Student: What surface does this minibinder cover on its target, a GNAT family acetyltransferase from Alphaproteobacteria?

The target sequence is: MKDIASRPYAADDLHACLAIFDSNVPTFFAPEERADFCQFLKSINTEDRPYLVLVRNGSVIACGGLGVEPERKRASLAWGMVDRASHGQGLGTSLTLARLELARAIPDIAELIMDTSQHTHGFYEKFGFTVTKVTPDGFAPGLDRWDMTLGLTET

The starting binder is: EKYKLVAVEKMSEEELRKLLGGLVDFSKPQNRIRVRGSDGKDYLIVARRTGDEWLVHVFEIRQ

Co-folded model of the target and the binder:
Amino acid sequence: MKDIASRPYAADDLHACLAIFDSNVPTFFAPEERADFCQFLKSINTEDRPYLVLVRNGSVIACGGLGVEPERKRASLAWGMVDRASHGQGLGTSLTLARLELARAIPDIAELIMDTSQHTHGFYEKFGFTVTKVTPDGFAPGLDRWDMTLGLTET
Amino acid sequence: EKYKLVAVEKMSEEELRKLLGGLVDFSKPQNRIRVRGSDGKDYLIVARRTGDEWLVHVFEIRQ
């Protein structure tokens, strides 16, 4: 078993998370999104934006969180990424599980939503997500947007 | 109410019993416990069974 732990993001993690973002440019994030991500990280302590880091051997190797919409009883997966050098080691699964458990812990959240591509929706279906809408070319020509949801109501 | 995540911990039943004592019902798969800390702030502790351990999320309760 890998020695990986999750914990809440802290302000001292800013530079580590930006380095993870940069390691995923341009393949998984556009460079234009960097400013938005930086602003998001700076807002975590002042808004209800739960964010996690995954740590291995004292190093932050993945990060991701939730956008919480209490009025809609809904959360969304937000800003999830794995350090590029650590890809292929199941960390995407670990991060998804950590965020799913976080969503289950938040009071009064009935569903978790996200979007993904035609190539990766099967990964999320294993966690119980189901498709709600497919938009052909929704991200780019040849890259379809799959909107997905997971019910969190236990009773 | 708003909930700021302040801690995530994996704990054994023994560790969780030391932390929360009789506030935890170990026969339930999940416990949601409100406590006031010595700092005067209110916290929600959510403990969920994960195999032989408990996954614990601690939230500060905010206006």

Tutor: It covers a helix bearing Glu101, Leu102, Arg104 and Ala105, the following loop at Ile106 and Pro107, and a nearby strand at Pro8. The binder lays its strands across this mix of nonpolar and charged residues. All structures and binding effects here are computed, not measured. Each mutant is built on, and compared with, the best design so far, called the parent sequence.

Student: The binder's Arg48 forms a salt bridge with the target's Glu101, but lies near the like-charged Arg104. What does threonine in place of Arg48 do?

Tutor: It is expected to reduce affinity greatly, and no reliable complex emerges. Threonine is short and neutral, so losing the salt bridge probably outweighs any relief from repulsion.

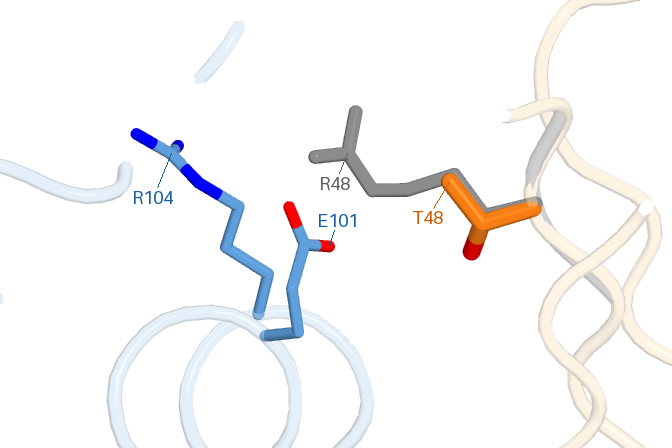
Threonine (orange) in place of Arg48 (gray), overlaid on the parent's pose, with the target's Glu101 and Arg104 in blue. In every panel, a dashed line is a polar contact in that particular model; the text follows the consensus of the predictions, so the two can differ.

Student: And tyrosine in place of Val8, which rests against the target's Pro8 from the binder's first strand?

Tutor: Predicted affinity is essentially unchanged, so valine stays. The ring reaches the target's Ser6, Arg7, Pro8, Leu52 and Ala98, but touching more surface brings no evident gain.

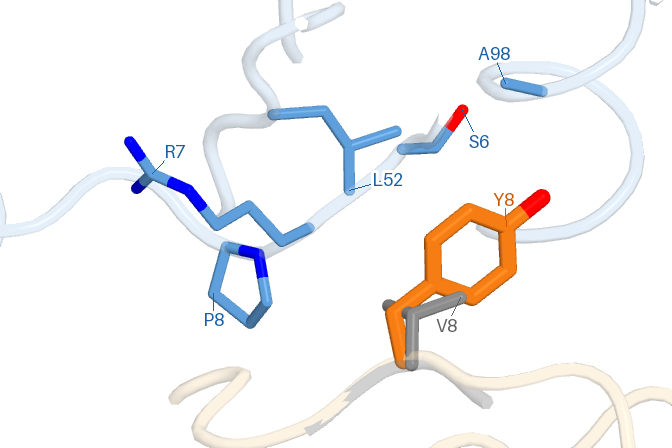
Tyrosine in place of Val8, with the target's Ser6, Arg7, Pro8, Leu52 and Ala98.

Student: On the fourth strand, Leu55 lies against the target's Glu101. What about phenylalanine in its place?

Tutor: Affinity is expected to stay about level, and leucine is retained. Phenylalanine meets the same glutamate, apparently doing the same job.

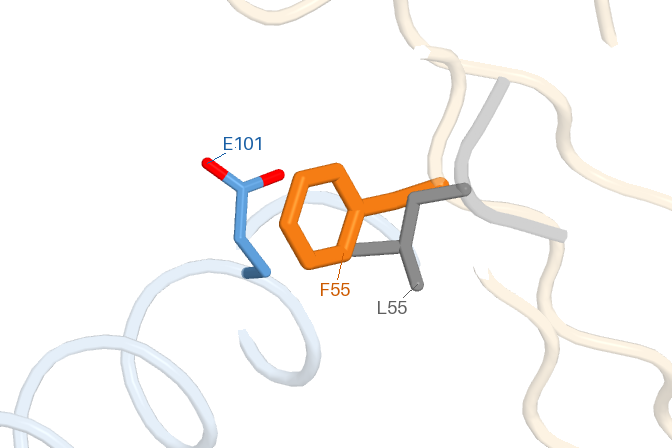
Phenylalanine in place of Leu55, beside the target's Glu101.

Student: Lys2, on the first strand, only grazes the target's Asp48. What happens with arginine in place of Lys2?

Tutor: This is expected to enhance affinity, and the mutant becomes the parent sequence. Arg2 forms a salt bridge with Asp48, perhaps because its broad guanidinium group reaches the carboxylate more readily. The binder's Lys4 and Arg62 now meet that loop residue too, Arg62 through a salt bridge.

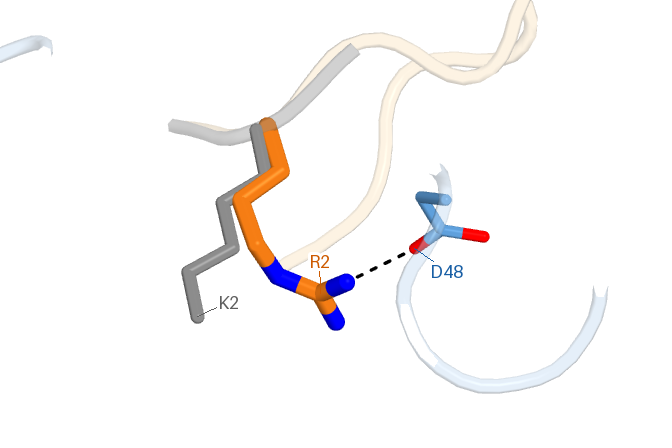
Arginine in place of Lys2, beside the target's Asp48.

Student: Consider glutamate in place of Gln30, arginine in place of Thr50 and lysine in place of Arg62. Gln30 brushes the target's Arg104, Thr50 has no consistent partner, and Arg62 pairs with Asp48.

Tutor: Together they are expected to reduce affinity sharply, leaving the binder's placement uncertain. Disturbing the Asp48 pairing may contribute, but this mutant cannot separate the substitutions.

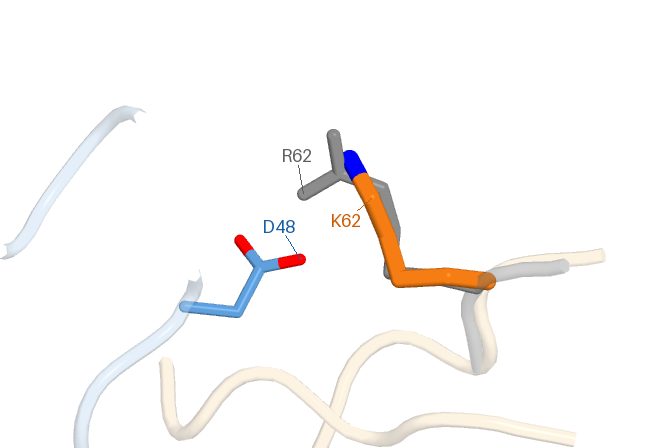
Lysine in place of Arg62, overlaid on the parent's pose near the target's Asp48.

Student: What about valine in place of Ala7, threonine in place of Arg32 and phenylalanine in place of Leu44? Ala7 skims the target's Pro8, Arg32 hydrogen-bonds to its backbone at Arg104 and Ala105, and Leu44 sits on its Pro107.

Tutor: A large reduction in affinity is expected, with no dependable arrangement of the pair. Threonine may be too short to reach the helix end, or the bulkier replacements may crowd the interface.

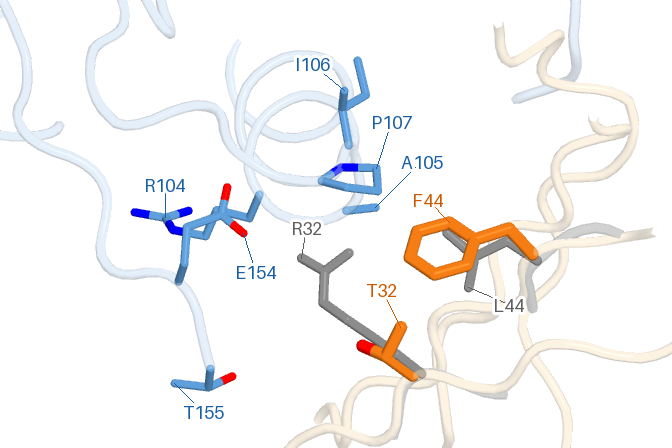
Threonine in place of Arg32 and phenylalanine in place of Leu44, overlaid on the parent's pose by target residues Arg104 to Pro107.

Student: Suppose we have isoleucine in place of Tyr3, tyrosine in place of Arg32 and tryptophan in place of Phe59. Arg32 makes those backbone bonds, Tyr3 touches the target's Pro107, and Phe59 covers its Leu102, Ala105 and Ile106.

Tutor: That is expected to reduce affinity severely, and the new contacts cannot be trusted. All the substitutions face the helix end and adjoining loop, so their combined shapes may fit poorly there.

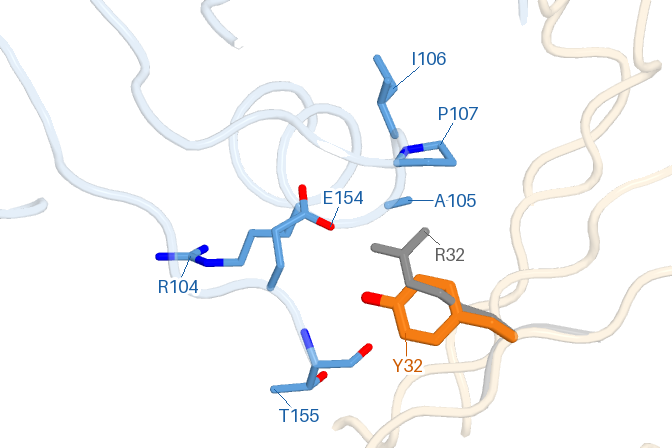
Tyrosine in place of Arg32, overlaid on the parent's pose by target residues Arg104 to Pro107.

Student: And methionine in place of Tyr3, tyrosine in place of Gln30 and glutamate in place of Arg48? The originals respectively touch the target's Pro107, graze Arg104, and bridge to Glu101 while leaning on Arg104.

Tutor: Expected affinity falls steeply, without a convincing complex. Putting a negative charge opposite Glu101 is a plausible cause, consistent with the earlier threonine at position 48, though the other substitutions may matter.

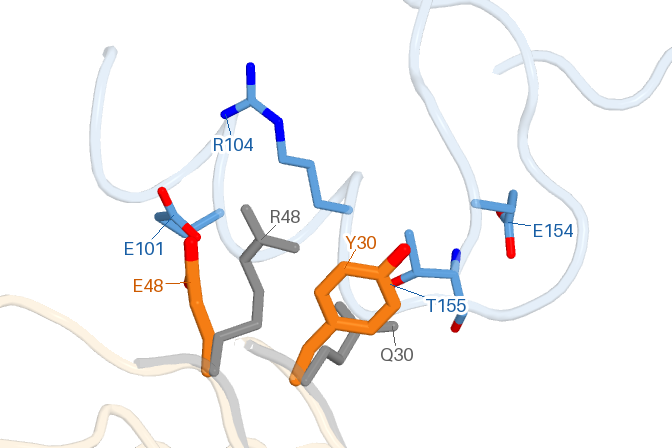
Glutamate in place of Arg48 and tyrosine in place of Gln30, overlaid on the parent's pose with the target's Glu101 and Arg104.

Student: Along the first strand, what about arginine in place of Tyr3, valine in place of Ala7 and methionine in place of Val8? Tyr3 meets the target's Pro107, while Val8 and, marginally, Ala7 meet Pro8.

Tutor: These are expected to reduce affinity greatly. No clear binding geometry is predicted, so poorer packing around the prolines is only a guess.

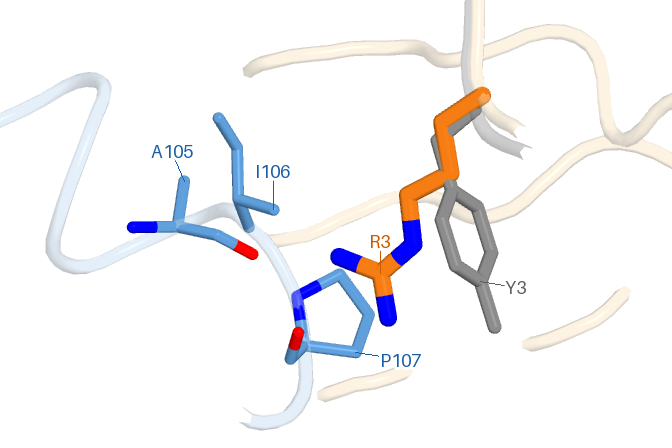
Arginine in place of Tyr3, overlaid on the parent's pose with the target's Ala105, Ile106 and Pro107.

Student: What does lysine in place of Arg62 do alone, given that arginine's salt bridge with the target's Asp48?

Tutor: It is expected to reduce affinity, though less than when combined with substitutions at positions 30 and 50. Lys62 finds no lasting contact, and the binder's Lys4 loses Asp48 as well. Charge is preserved, so arginine's reach and shape probably matter.

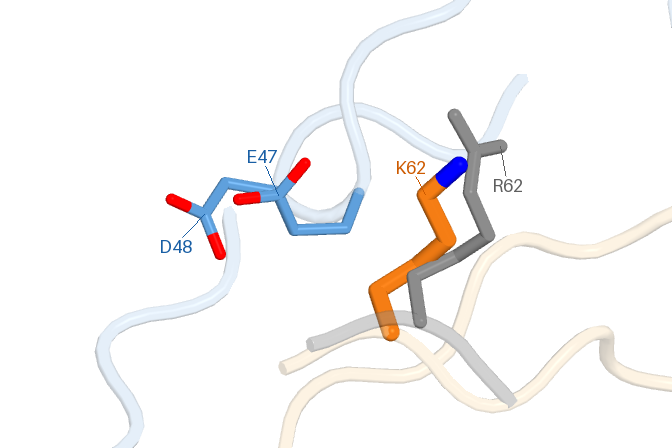
Lysine in place of Arg62, with the target's Glu47 and Asp48.

Student: Take tyrosine in place of both Lys4 and Val6, with lysine in place of Arg32. Lys4 touches the target's Asp48, Val6 skims Pro8, and Arg32 bonds to the helix backbone.

Tutor: Reduced affinity is expected, so the parent sequence still carries only the Arg2 substitution. Tyr4 meets the target's Glu47, Tyr6 still only skims Pro8, and the binder's Leu5 gains Pro50. However, Lys32 makes no stable contact and Arg62 loses Asp48, which likely outweighs those additions.

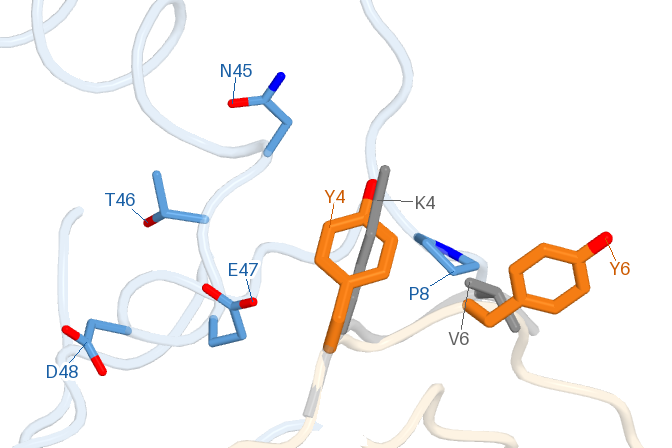
Tyrosines in place of Lys4 and Val6, with the target's Pro8 and Asn45 to Asp48.

Student: How about tyrosine in place of Phe59, the fourth-strand ring over the target's Leu102, Ala105 and Ile106?

Tutor: That added hydroxyl is expected to reduce affinity drastically, and the binder has no well-defined position. The patch is nonpolar, so the hydroxyl probably lacks either room or a hydrogen-bond partner.

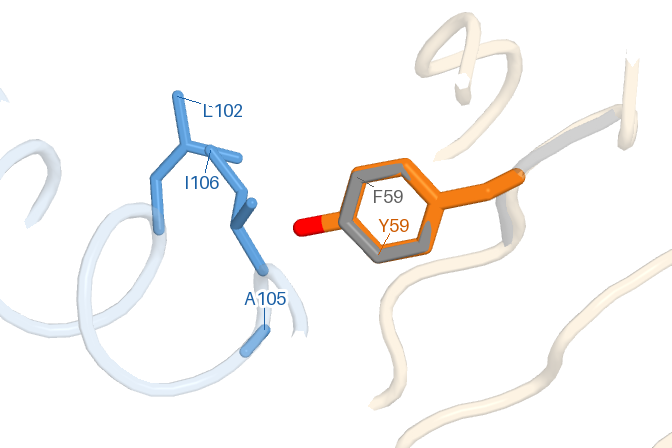
Tyrosine in place of Phe59, overlaid on the parent's pose with the target's Leu102, Ala105 and Ile106.

Student: What about leucine in place of Lys4, tryptophan in place of Leu5 and histidine in place of Thr50? Lys4 touches the target's Asp48, Leu5 meets Pro8 and Leu102, and third-strand Thr50 has no regular contact.

Tutor: The set is expected to enhance affinity and joins the parent sequence. Trp5 spans the target's Pro8, Pro50, Leu52 and Leu102, Leu4 meets Thr46 and Glu47, and His50 hydrogen-bonds to Glu101. The binder's Arg2 and Arg48 gain packing, while Val8 leaves Pro8 and Arg32 loses its backbone bonds. Fuller nonpolar coverage and the new hydrogen bond could both help, but neither is isolated.

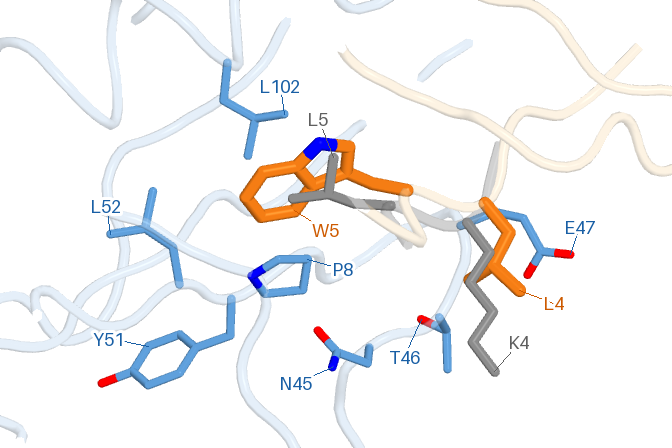
Tryptophan in place of Leu5 and leucine in place of Lys4, with target residues including Pro8, Thr46, Glu47, Leu52 and Leu102.

Student: And methionine in place of Glu1, leucine in place of Glu9 and aspartate in place of Gln30? Neither glutamate contacts the target steadily, and Gln30 just brushes its Arg104.

Tutor: Enhanced affinity is expected, making this the parent sequence. None of the new residues holds a contact with the target. The binder's Arg32 regains its backbone bonds to Arg104 and Ala105, while Arg62 loses a contact with the target's Glu47. The benefit may be indirect, and the contacts do not reveal which substitution causes it.

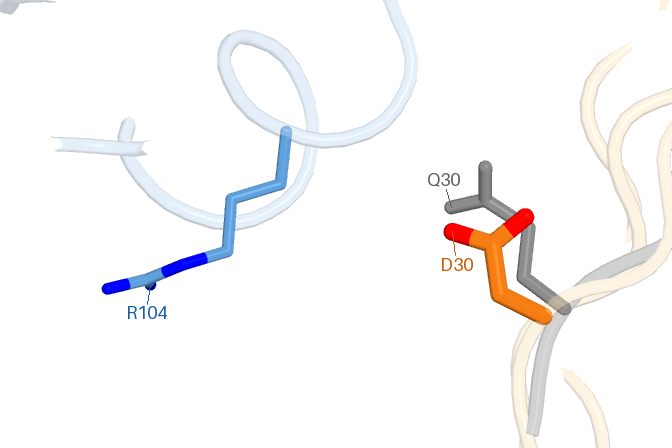
Aspartate in place of Gln30, with the target's Arg104.

Student: Consider phenylalanine in place of Val6, lysine in place of His50 and asparagine in place of Leu55. Val6 grazes the target's Pro8, and the others lie against Glu101, His50 with a hydrogen bond.

Tutor: They are expected to reduce affinity greatly and are not kept. Phe6 still only grazes Pro8, Asn55 stays against Glu101, and the binder's His57 gains Leu102, but Lys50 fails to engage Glu101 despite its opposite charge. Losing histidine's hydrogen bond or leucine's nonpolar bulk may be responsible.

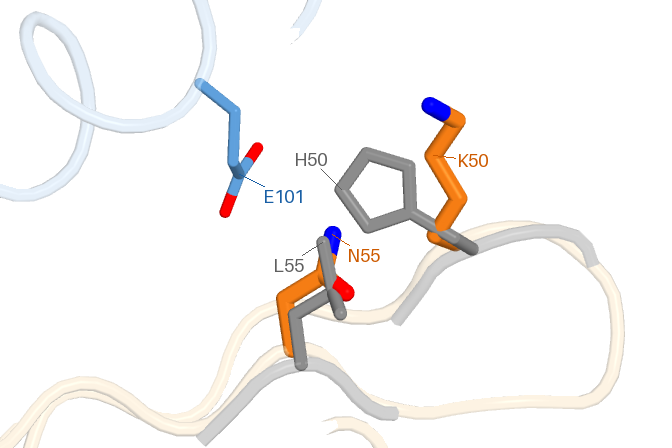
Lysine in place of His50 and asparagine in place of Leu55, with the target's Glu101.

Student: What about phenylalanine in place of Trp5, methionine in place of Val46 and alanine in place of Leu55? Trp5 covers the patch around the target's Pro8, Val46 sits on Ala105, and Leu55 on Glu101.

Tutor: Affinity is expected to be much reduced, so the parent sequence stands. Phe5 and Met46 keep the same partners, but Ala55 scarcely reaches Glu101. The binder's Arg32 loses its backbone bonds and Arg48 its packing against Glu101. Looser support along the helix may be the cause, although the binder's Lys10 gains a salt bridge with Glu101, and His57 and Phe59 gain Leu102.

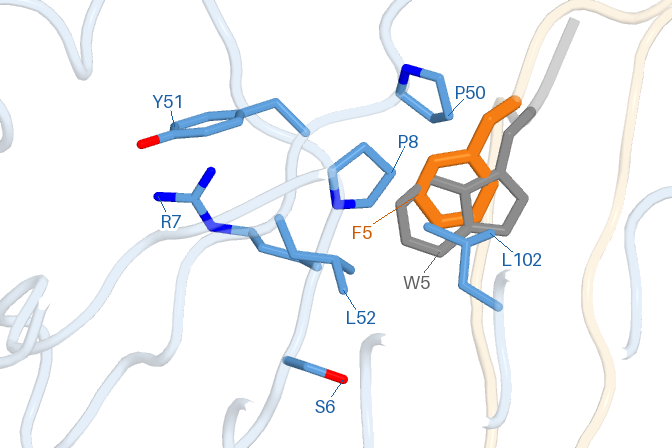
Phenylalanine in place of Trp5, with target residues including Pro8, Pro50, Leu52 and Leu102.

Student: Which design comes out best?

Tutor: The one carrying Met1, Arg2, Leu4, Trp5, Leu9, Asp30 and His50. Together these are expected to enhance affinity greatly over the start, and the interface is predicted with confidence.

Its sequence is: MRYLWVAVLKMSEEELRKLLGGLVDFSKPDNRIRVRGSDGKDYLIVARRHGDEWLVHVFEIRQ

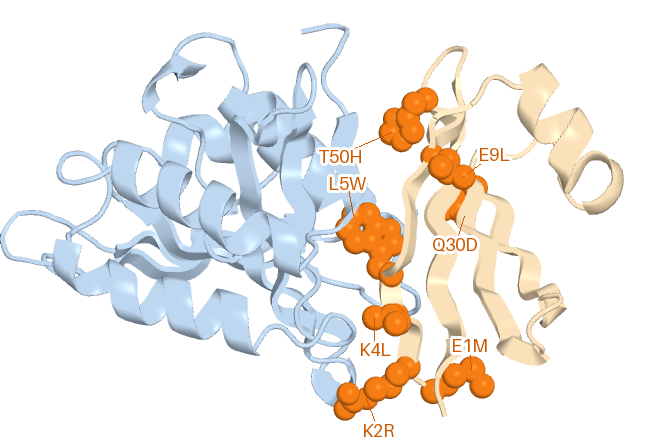
The final complex, with the target pale blue, the binder pale orange and side chains that differ from the start as orange spheres.

Student: So what does this target want from a binder?

Tutor: The predictions favor nonpolar coverage combined with well-placed polar partners. The binder's Trp5 spreads a large ring over the target's Pro8, Pro50, Leu52 and Leu102. Phe59 and Val46 cover its Ala105, with Phe59 extending to Ile106, while Tyr3 and Leu44 rest on its Pro107.

For the target's Glu101, they favor a salt bridge from Arg48, hydrogen bonds from His50 and His57, and packing from Leu55. Its acidic Glu47 and Asp48 loop suits arginine over lysine at binder position 2, and at 62, although Arg62 is not among the final contacts. The binder's Arg32 supplies a long hydrogen-bond donor for the helix end.

Single substitutions argue most clearly against threonine at 48, tyrosine at 59 and lysine at 62. Replacing Tyr3 or Arg32, or putting a small or polar residue at 55, also looks unfavorable, but that evidence comes only from combined substitutions.